# Binding a helical face of ribonuclease VapC

This site on ribonuclease VapC from Gammaproteobacteria posed a problem of mixed chemistry. Its helices displayed phenylalanine, leucine and methionine beside lysine and glutamate, so a binder had to contend with both oily and charged surface. The starting design was a helical minibinder of 74 residues.

Target sequence: MLDTNIVSYFFRKNETVLAKLNAISLENLCISSITAAELIYGAEKRKNAKLSEMVALFLASMEIYDWNYVVAQRYGKLRAELEKSGNVMGNLDLMIAAHALSQNCILVTNDNAFQMIQNLNIENWTLMK

Starting binder: MRRYLSAEDLEAFRRYLRRRGRASSLERIIRRRGLRTLDELLDYLRRVIRSGPRARRRYARLAWDFALFLRERQ

Folding the sequences together gives this model.
Amino acid sequence: MLDTNIVSYFFRKNETVLAKLNAISLENLCISSITAAELIYGAEKRKNAKLSEMVALFLASMEIYDWNYVVAQRYGKLRAELEKSGNVMGNLDLMIAAHALSQNCILVTNDNAFQMIQNLNIENWTLMK
Amino acid sequence: MRRYLSAEDLEAFRRYLRRRGRASSLERIIRRRGLRTLDELLDYLRRVIRSGPRARRRYARLAWDFALFLRERQ
């Protein structure tokens, strides 16, 4: 499951992220509908026709999982646990983390904050290795 | 504005896919729909993808290659 920042690196012509994306079969890639919303917002905000078309084609090529009631239940439990531990994470990031856990997906991100989440499998495609 | 993806761009995209060995899907759509421009392909894919997950899976690779093609032409 790709986070919004990793998708942004693709659009910014990051060759390390592109190489990873090209090495993986498209059926093994997915995004949360939360990430789709952020990408659509970013395209609408810039009002750039080319960016909007690239975002539309990118989303068309991806398996998009809906953030639903089952994910909401996991999110609620996860957020309560993190707050008890005194840990803080942005709400959208935590929603994406709960989604990756619910789908048994590897979360692809460059944000080390996700490492605080137990049982979450993380890969950082901005690293050479 | 919307017409910046011309017939020349469609031909360039056909060559791009041939070099990668993945032109068959595009050639089928061009033949079946009579596409003349790359804008027409974009409009077709946007419409077809909303028809369901089976259509999305069928055209996912083509949509991906199209996004890469546009990205590389920046």

Every structure and binding outcome here was predicted by computation, and none was measured.

## Helices 3 and 4 of the binder

The first variant put valine in place of Arg56 and was, by the model's reckoning, a weaker binder than the starting design. From helix 4, the arginine had lain against target Ala60 and formed a salt bridge with Glu63. The variant could not be placed reliably, perhaps because short, branched valine lacked arginine's reach and polar tip.

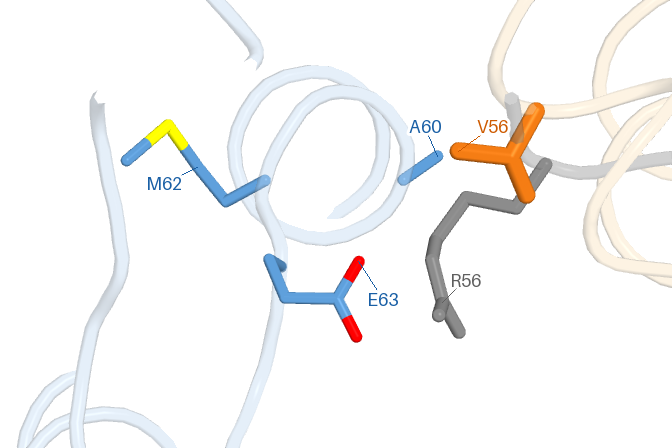
Valine in place of Arg56 near target Ala60, Met62 and Glu63, with the old side chain gray, the new one orange and target residues blue. The close-ups each come from a single predicted structure, whose polar contacts are dashed; the text counts only contacts that most of the models share.

For glutamate in place of Leu42, valine in place of Leu45, lysine in place of Ala63 and glycine in place of Arg71, predicted binding was lower. Leu42 and Ala63 had covered target Leu57 and Ala60 respectively, while Arg71 had hydrogen-bonded to the backbone of target Phe10. No dependable complex emerged. Charge against nonpolar surface or glycine within a helix could have hurt, but no single mutation could be blamed.

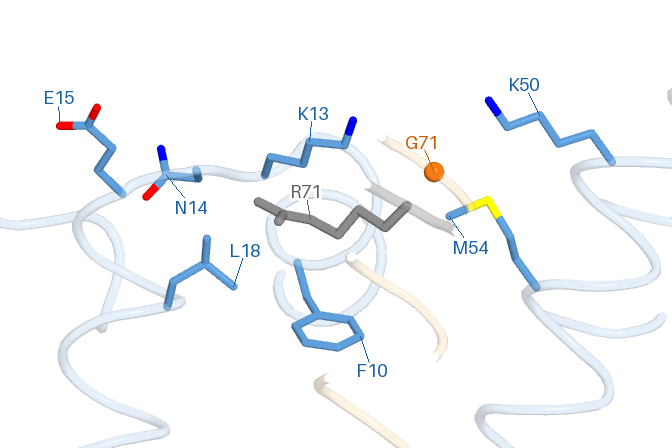
Glycine in place of Arg71, near target Phe10, Lys13 and Met54.

With arginine in place of Trp64, binding was expected to be on par with the running best, still the starting design. Tryptophan had spread over target Phe10, Leu21, Leu26, Phe58, Ser61 and Met62, of which arginine kept only Phe10 and Ser61. The binder shifted, and a new salt bridge from its Arg46 to target Glu53 may have compensated. The mutation was not kept.

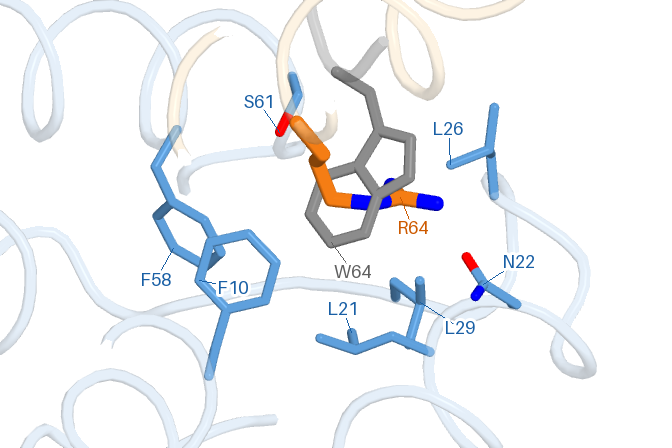
Arginine in place of Trp64, among target Phe10, Leu21, Leu26, Phe58 and Ser61.

Per the model, leucine in place of Phe66 probably did not alter affinity. Either side chain rested on target Leu57, suggesting that this contact needed no aromatic ring. The binder again shifted, and the starting design remained the running best.

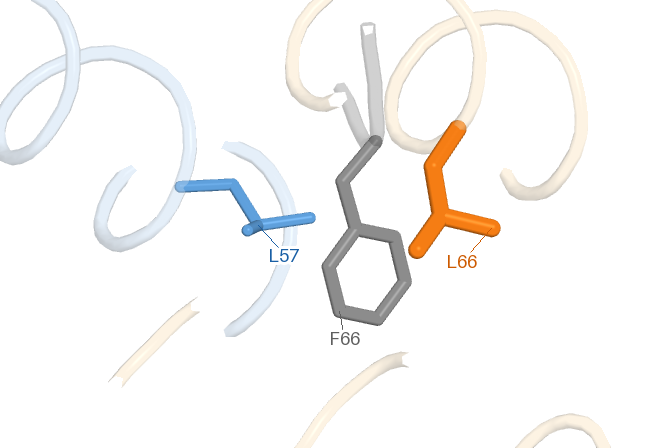
Leucine in place of Phe66, beside target Leu57.

The variant with tyrosine in place of Leu42 was predicted to bind more strongly and became the running best. On helix 3, tyrosine retained leucine's contacts with target Glu53 and Leu57 and added Ala56, which binder Arg46 also reached as the binder resettled. The larger ring plausibly covered more of the target helix, with a hydroxyl suited to its partly polar surroundings.

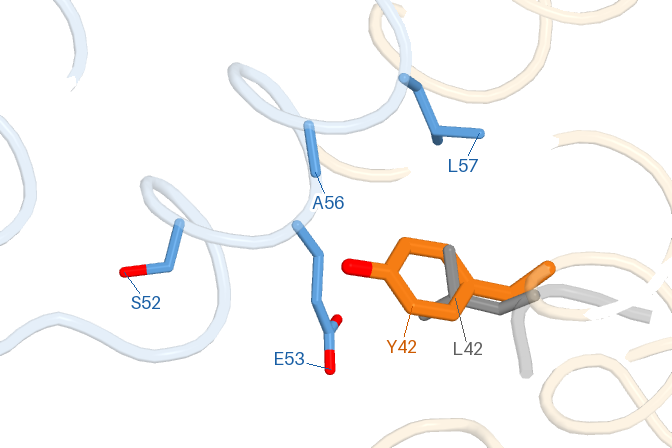
Tyrosine in place of Leu42, beside target Glu53, Ala56 and Leu57.

## Helix 4 and the surface around target Phe10 and Leu57

Once it carried methionine in place of Arg61 and tryptophan in place of Phe66, the binder was modelled as binding far more loosely. Arg61 had hydrogen-bonded to the backbone of target Leu21 and Ile24, which methionine's side chain could not do, and tryptophan may have crowded target Leu57. Without a reliable structure, neither explanation could be checked.

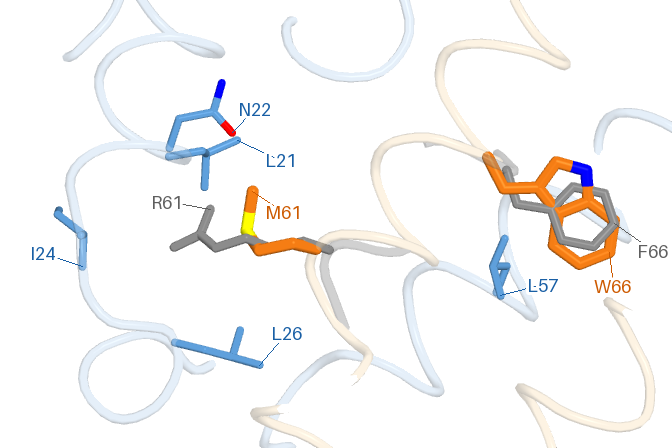
Methionine in place of Arg61 and tryptophan in place of Phe66, with target Leu21, Ile24 and Leu57.

Tyrosine in place of Trp64 together with methionine in place of Arg71 made a stronger binder by the model's reckoning, and both were carried forward. Tyr64 stayed against target Phe10 and Leu26 and hydrogen-bonded to Asn22, where tryptophan had bonded to Ser61. Met71 gave up arginine's bond to the backbone of target Phe11, but nestled among Phe10, Phe11, Lys13 and Leu18, its own backbone bonding to Lys13. A flexible, nonpolar chain seemed suited to that cluster, although the credit belonged to the pair.

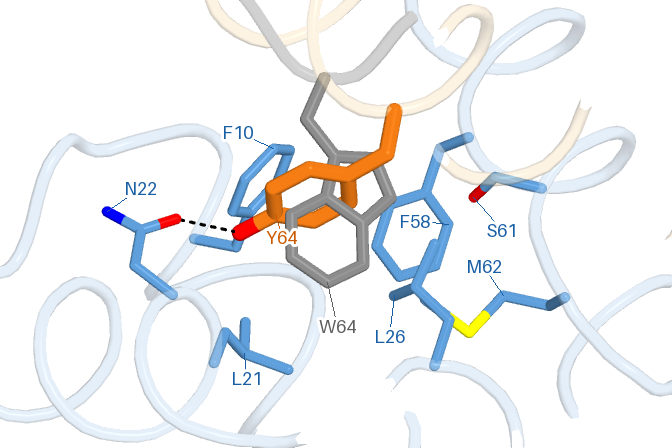
Tyrosine in place of Trp64, with target Phe10, Asn22, Leu26 and Ser61.

For serine in place of Tyr42 with methionine in place of Leu70, computed binding was lower. Serine hydrogen-bonded to target Glu53 but abandoned Ala56 and Leu57, whereas Met70 kept leucine's contacts and added packing against target Lys50 and Glu53. Losing the ring was the likelier cause, though neither mutation was tested alone.

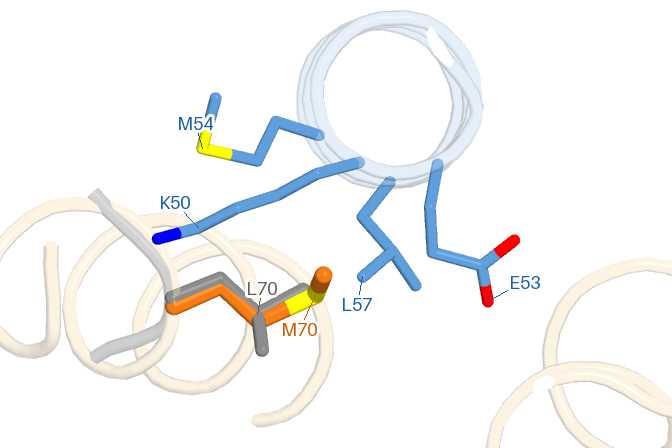
Methionine in place of Leu70, beside target Lys50, Glu53 and Met54.

The variant with asparagine in place of Tyr59 was expected to show far weaker binding than the running best. Neither residue touched the target steadily, so direct contacts did not explain the drop. Elsewhere, binder Tyr42 left target Ala56, and binder Arg56 lost its packing against target Met62 and Glu63. Tyr59 may have supported the binder's own fold in a way that small, polar asparagine could not.

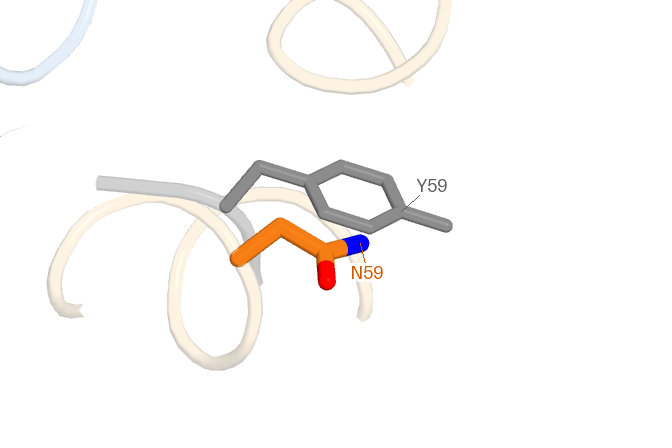
Asparagine in place of Tyr59, with no target residue near enough to draw.

Per the model, phenylalanine in place of Met71 probably lowered affinity by a wide margin. The ring still met target Phe10, Phe11 and Lys13 and added Arg12 and Met54, but the Leu18 contact and the backbone hydrogen bond to Lys13 disappeared. Hydrophobicity alone was apparently insufficient: a rigid ring may have been unable to settle where methionine could bend.

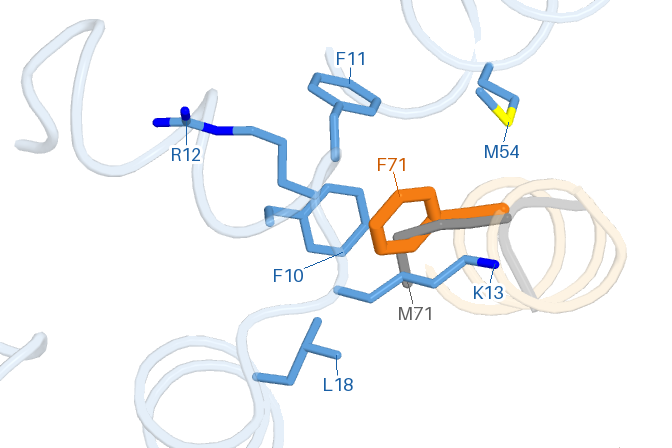
Phenylalanine in place of Met71, among target Phe10, Phe11, Lys13 and Leu18.

## Along the target helix bearing Met54 and Ala60

The variant with alanine in place of Ile49 was predicted to bind more strongly and became the running best. This helix 3 position still touched target Ala60, now joined by binder Ala63, and binder Arg56 gained hydrogen bonds to the backbone of target Ser61 and Met62. Trimming the side chain presumably let its neighbours approach more closely.

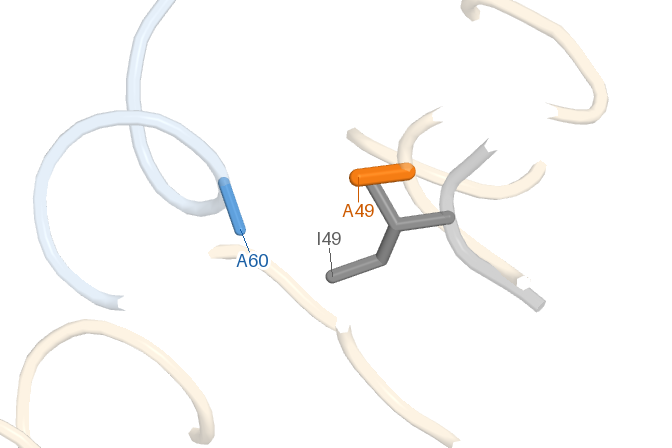
Alanine in place of Ile49, facing target Ala60.

Given leucine in place of Ala67, the binder was modelled as binding as before, and the running best stood. Alanine had only grazed target Met54, Leu57 and Phe58, while leucine engaged them along with Phe10 and Phe11. Polar losses may have cancelled that gain: binder Arg56 lost its bonds to target Ser61 and Glu63, and binder Leu70 its backbone bond to target Lys50.

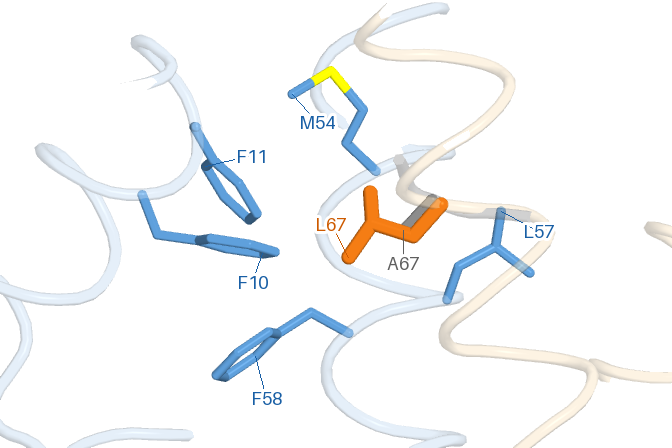
Leucine in place of Ala67, among target Phe10, Phe11, Met54, Leu57 and Phe58.

Tyrosine in place of Arg56, lysine in place of Arg61, methionine in place of Tyr64 and leucine in place of Gln74 gave a far weaker binder by the model's reckoning. The arginines had hydrogen-bonded to the target backbone, Tyr64 had bonded to target Asn22, and Gln74 had touched target Lys50. Disturbing so many polar contacts together may explain why no trustworthy binding arrangement was found.

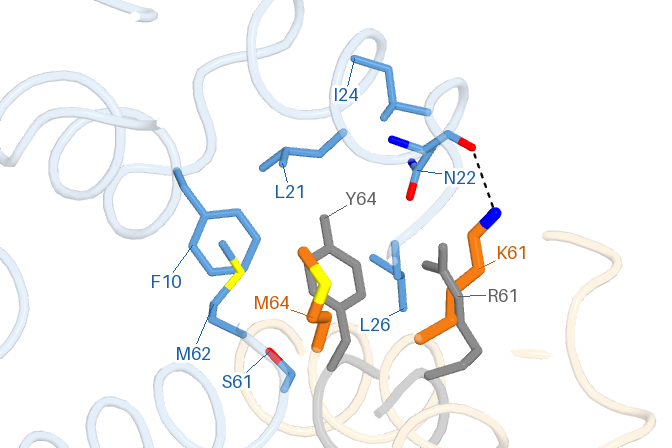
Methionine in place of Tyr64 and lysine in place of Arg61, near target Phe10, Asn22, Ile24 and Leu26.

For proline in place of Ala7, alanine in place of Ser24 and leucine in place of both Phe66 and Ala67, predicted binding was higher, and all four were kept. Leu66 stayed on target Leu57, and Leu67 filled in against target Phe10, Met54, Leu57 and Phe58, with the same polar losses as before. Each leucine had made little difference alone, and Pro7 and Ala24 had no steady target contact, so the contacts left the gain unexplained.

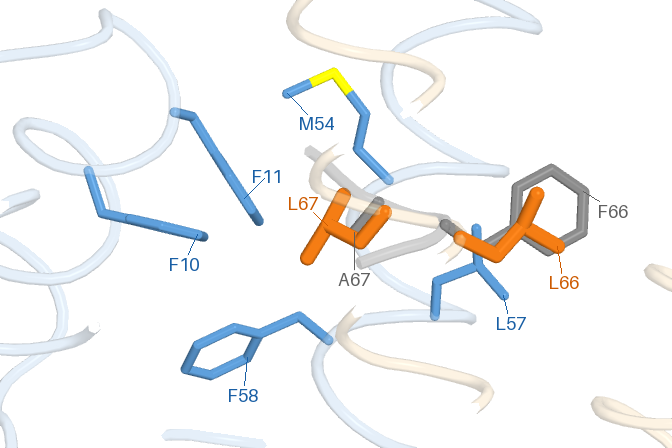
Leucine in place of Ala67 and of Phe66, with target Phe10, Met54, Leu57 and Phe58.

## The binder's loops and the edges of the interface

With serine in place of both Arg2 and Gly52, binding was expected to match the running best, which was retained. Neither loop position held the target before or after, consistent with that indifference.

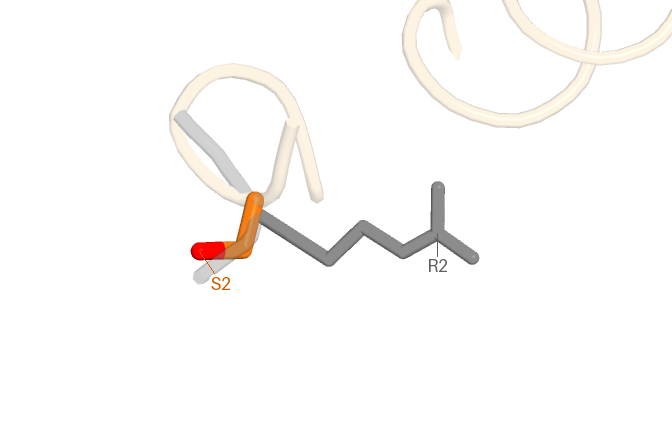
Serine in place of Arg2, with no target residue close enough to show.

Per the model, glutamine in place of Arg3, methionine in place of Arg57, glutamate in place of Arg61 and glutamine in place of Leu68 probably lowered affinity. Salt bridges from Arg3 to target Glu53 and from Arg57 to target Glu63 vanished. Glu61 still touched target Leu26, but Gln68 merely brushed target Phe10. Lost charge pairing and thinner nonpolar cover could both have contributed.

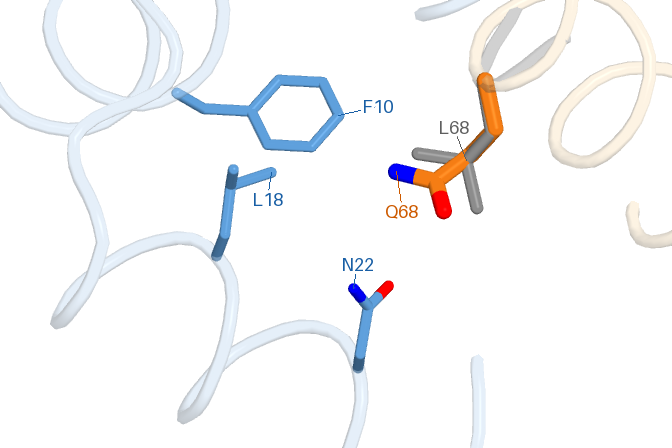
Glutamine in place of Leu68, near target Phe10, Leu18 and Asn22.

## The interface as a whole

The best design carried Pro7, Ala24, Tyr42, Ala49, Tyr64, Leu66, Leu67 and Met71. It was predicted to bind far better than the start, with a confidently modelled interface.

Final binder: MRRYLSPEDLEAFRRYLRRRGRAASLERIIRRRGLRTLDELYDYLRRVARSGPRARRRYARLAYDLLLFLMERQ

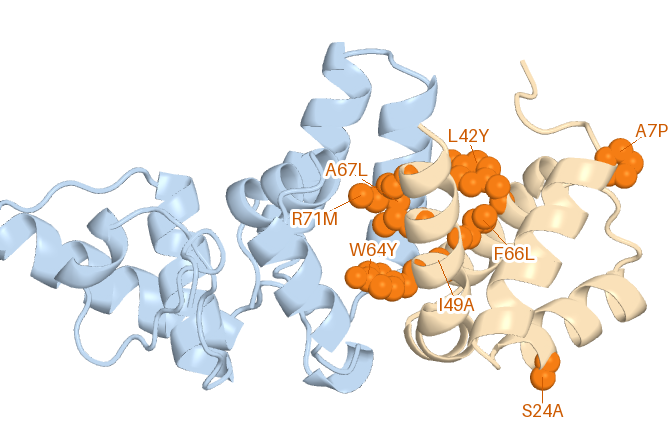
The final complex, with the target pale blue, the binder pale orange and side chains that differ from the start as orange spheres.

The predictions favored a nonpolar face on binder helix 4, with leucines at 66, 67 and 68 covering target Phe10, Met54, Leu57 and Phe58. Beside them they favored flexible methionine at 71, paired with tyrosine at 64 that both packed and hydrogen-bonded. On helix 3 they preferred a large ring at 42 and a small side chain at 49. Arginines at 3 and 57 matched the target's glutamates, and another at 56 reached its backbone. The predictions argued against stripping those arginines, against a rigid ring at 71, and against a small polar residue at 59, even though that position made no steady contact with the target.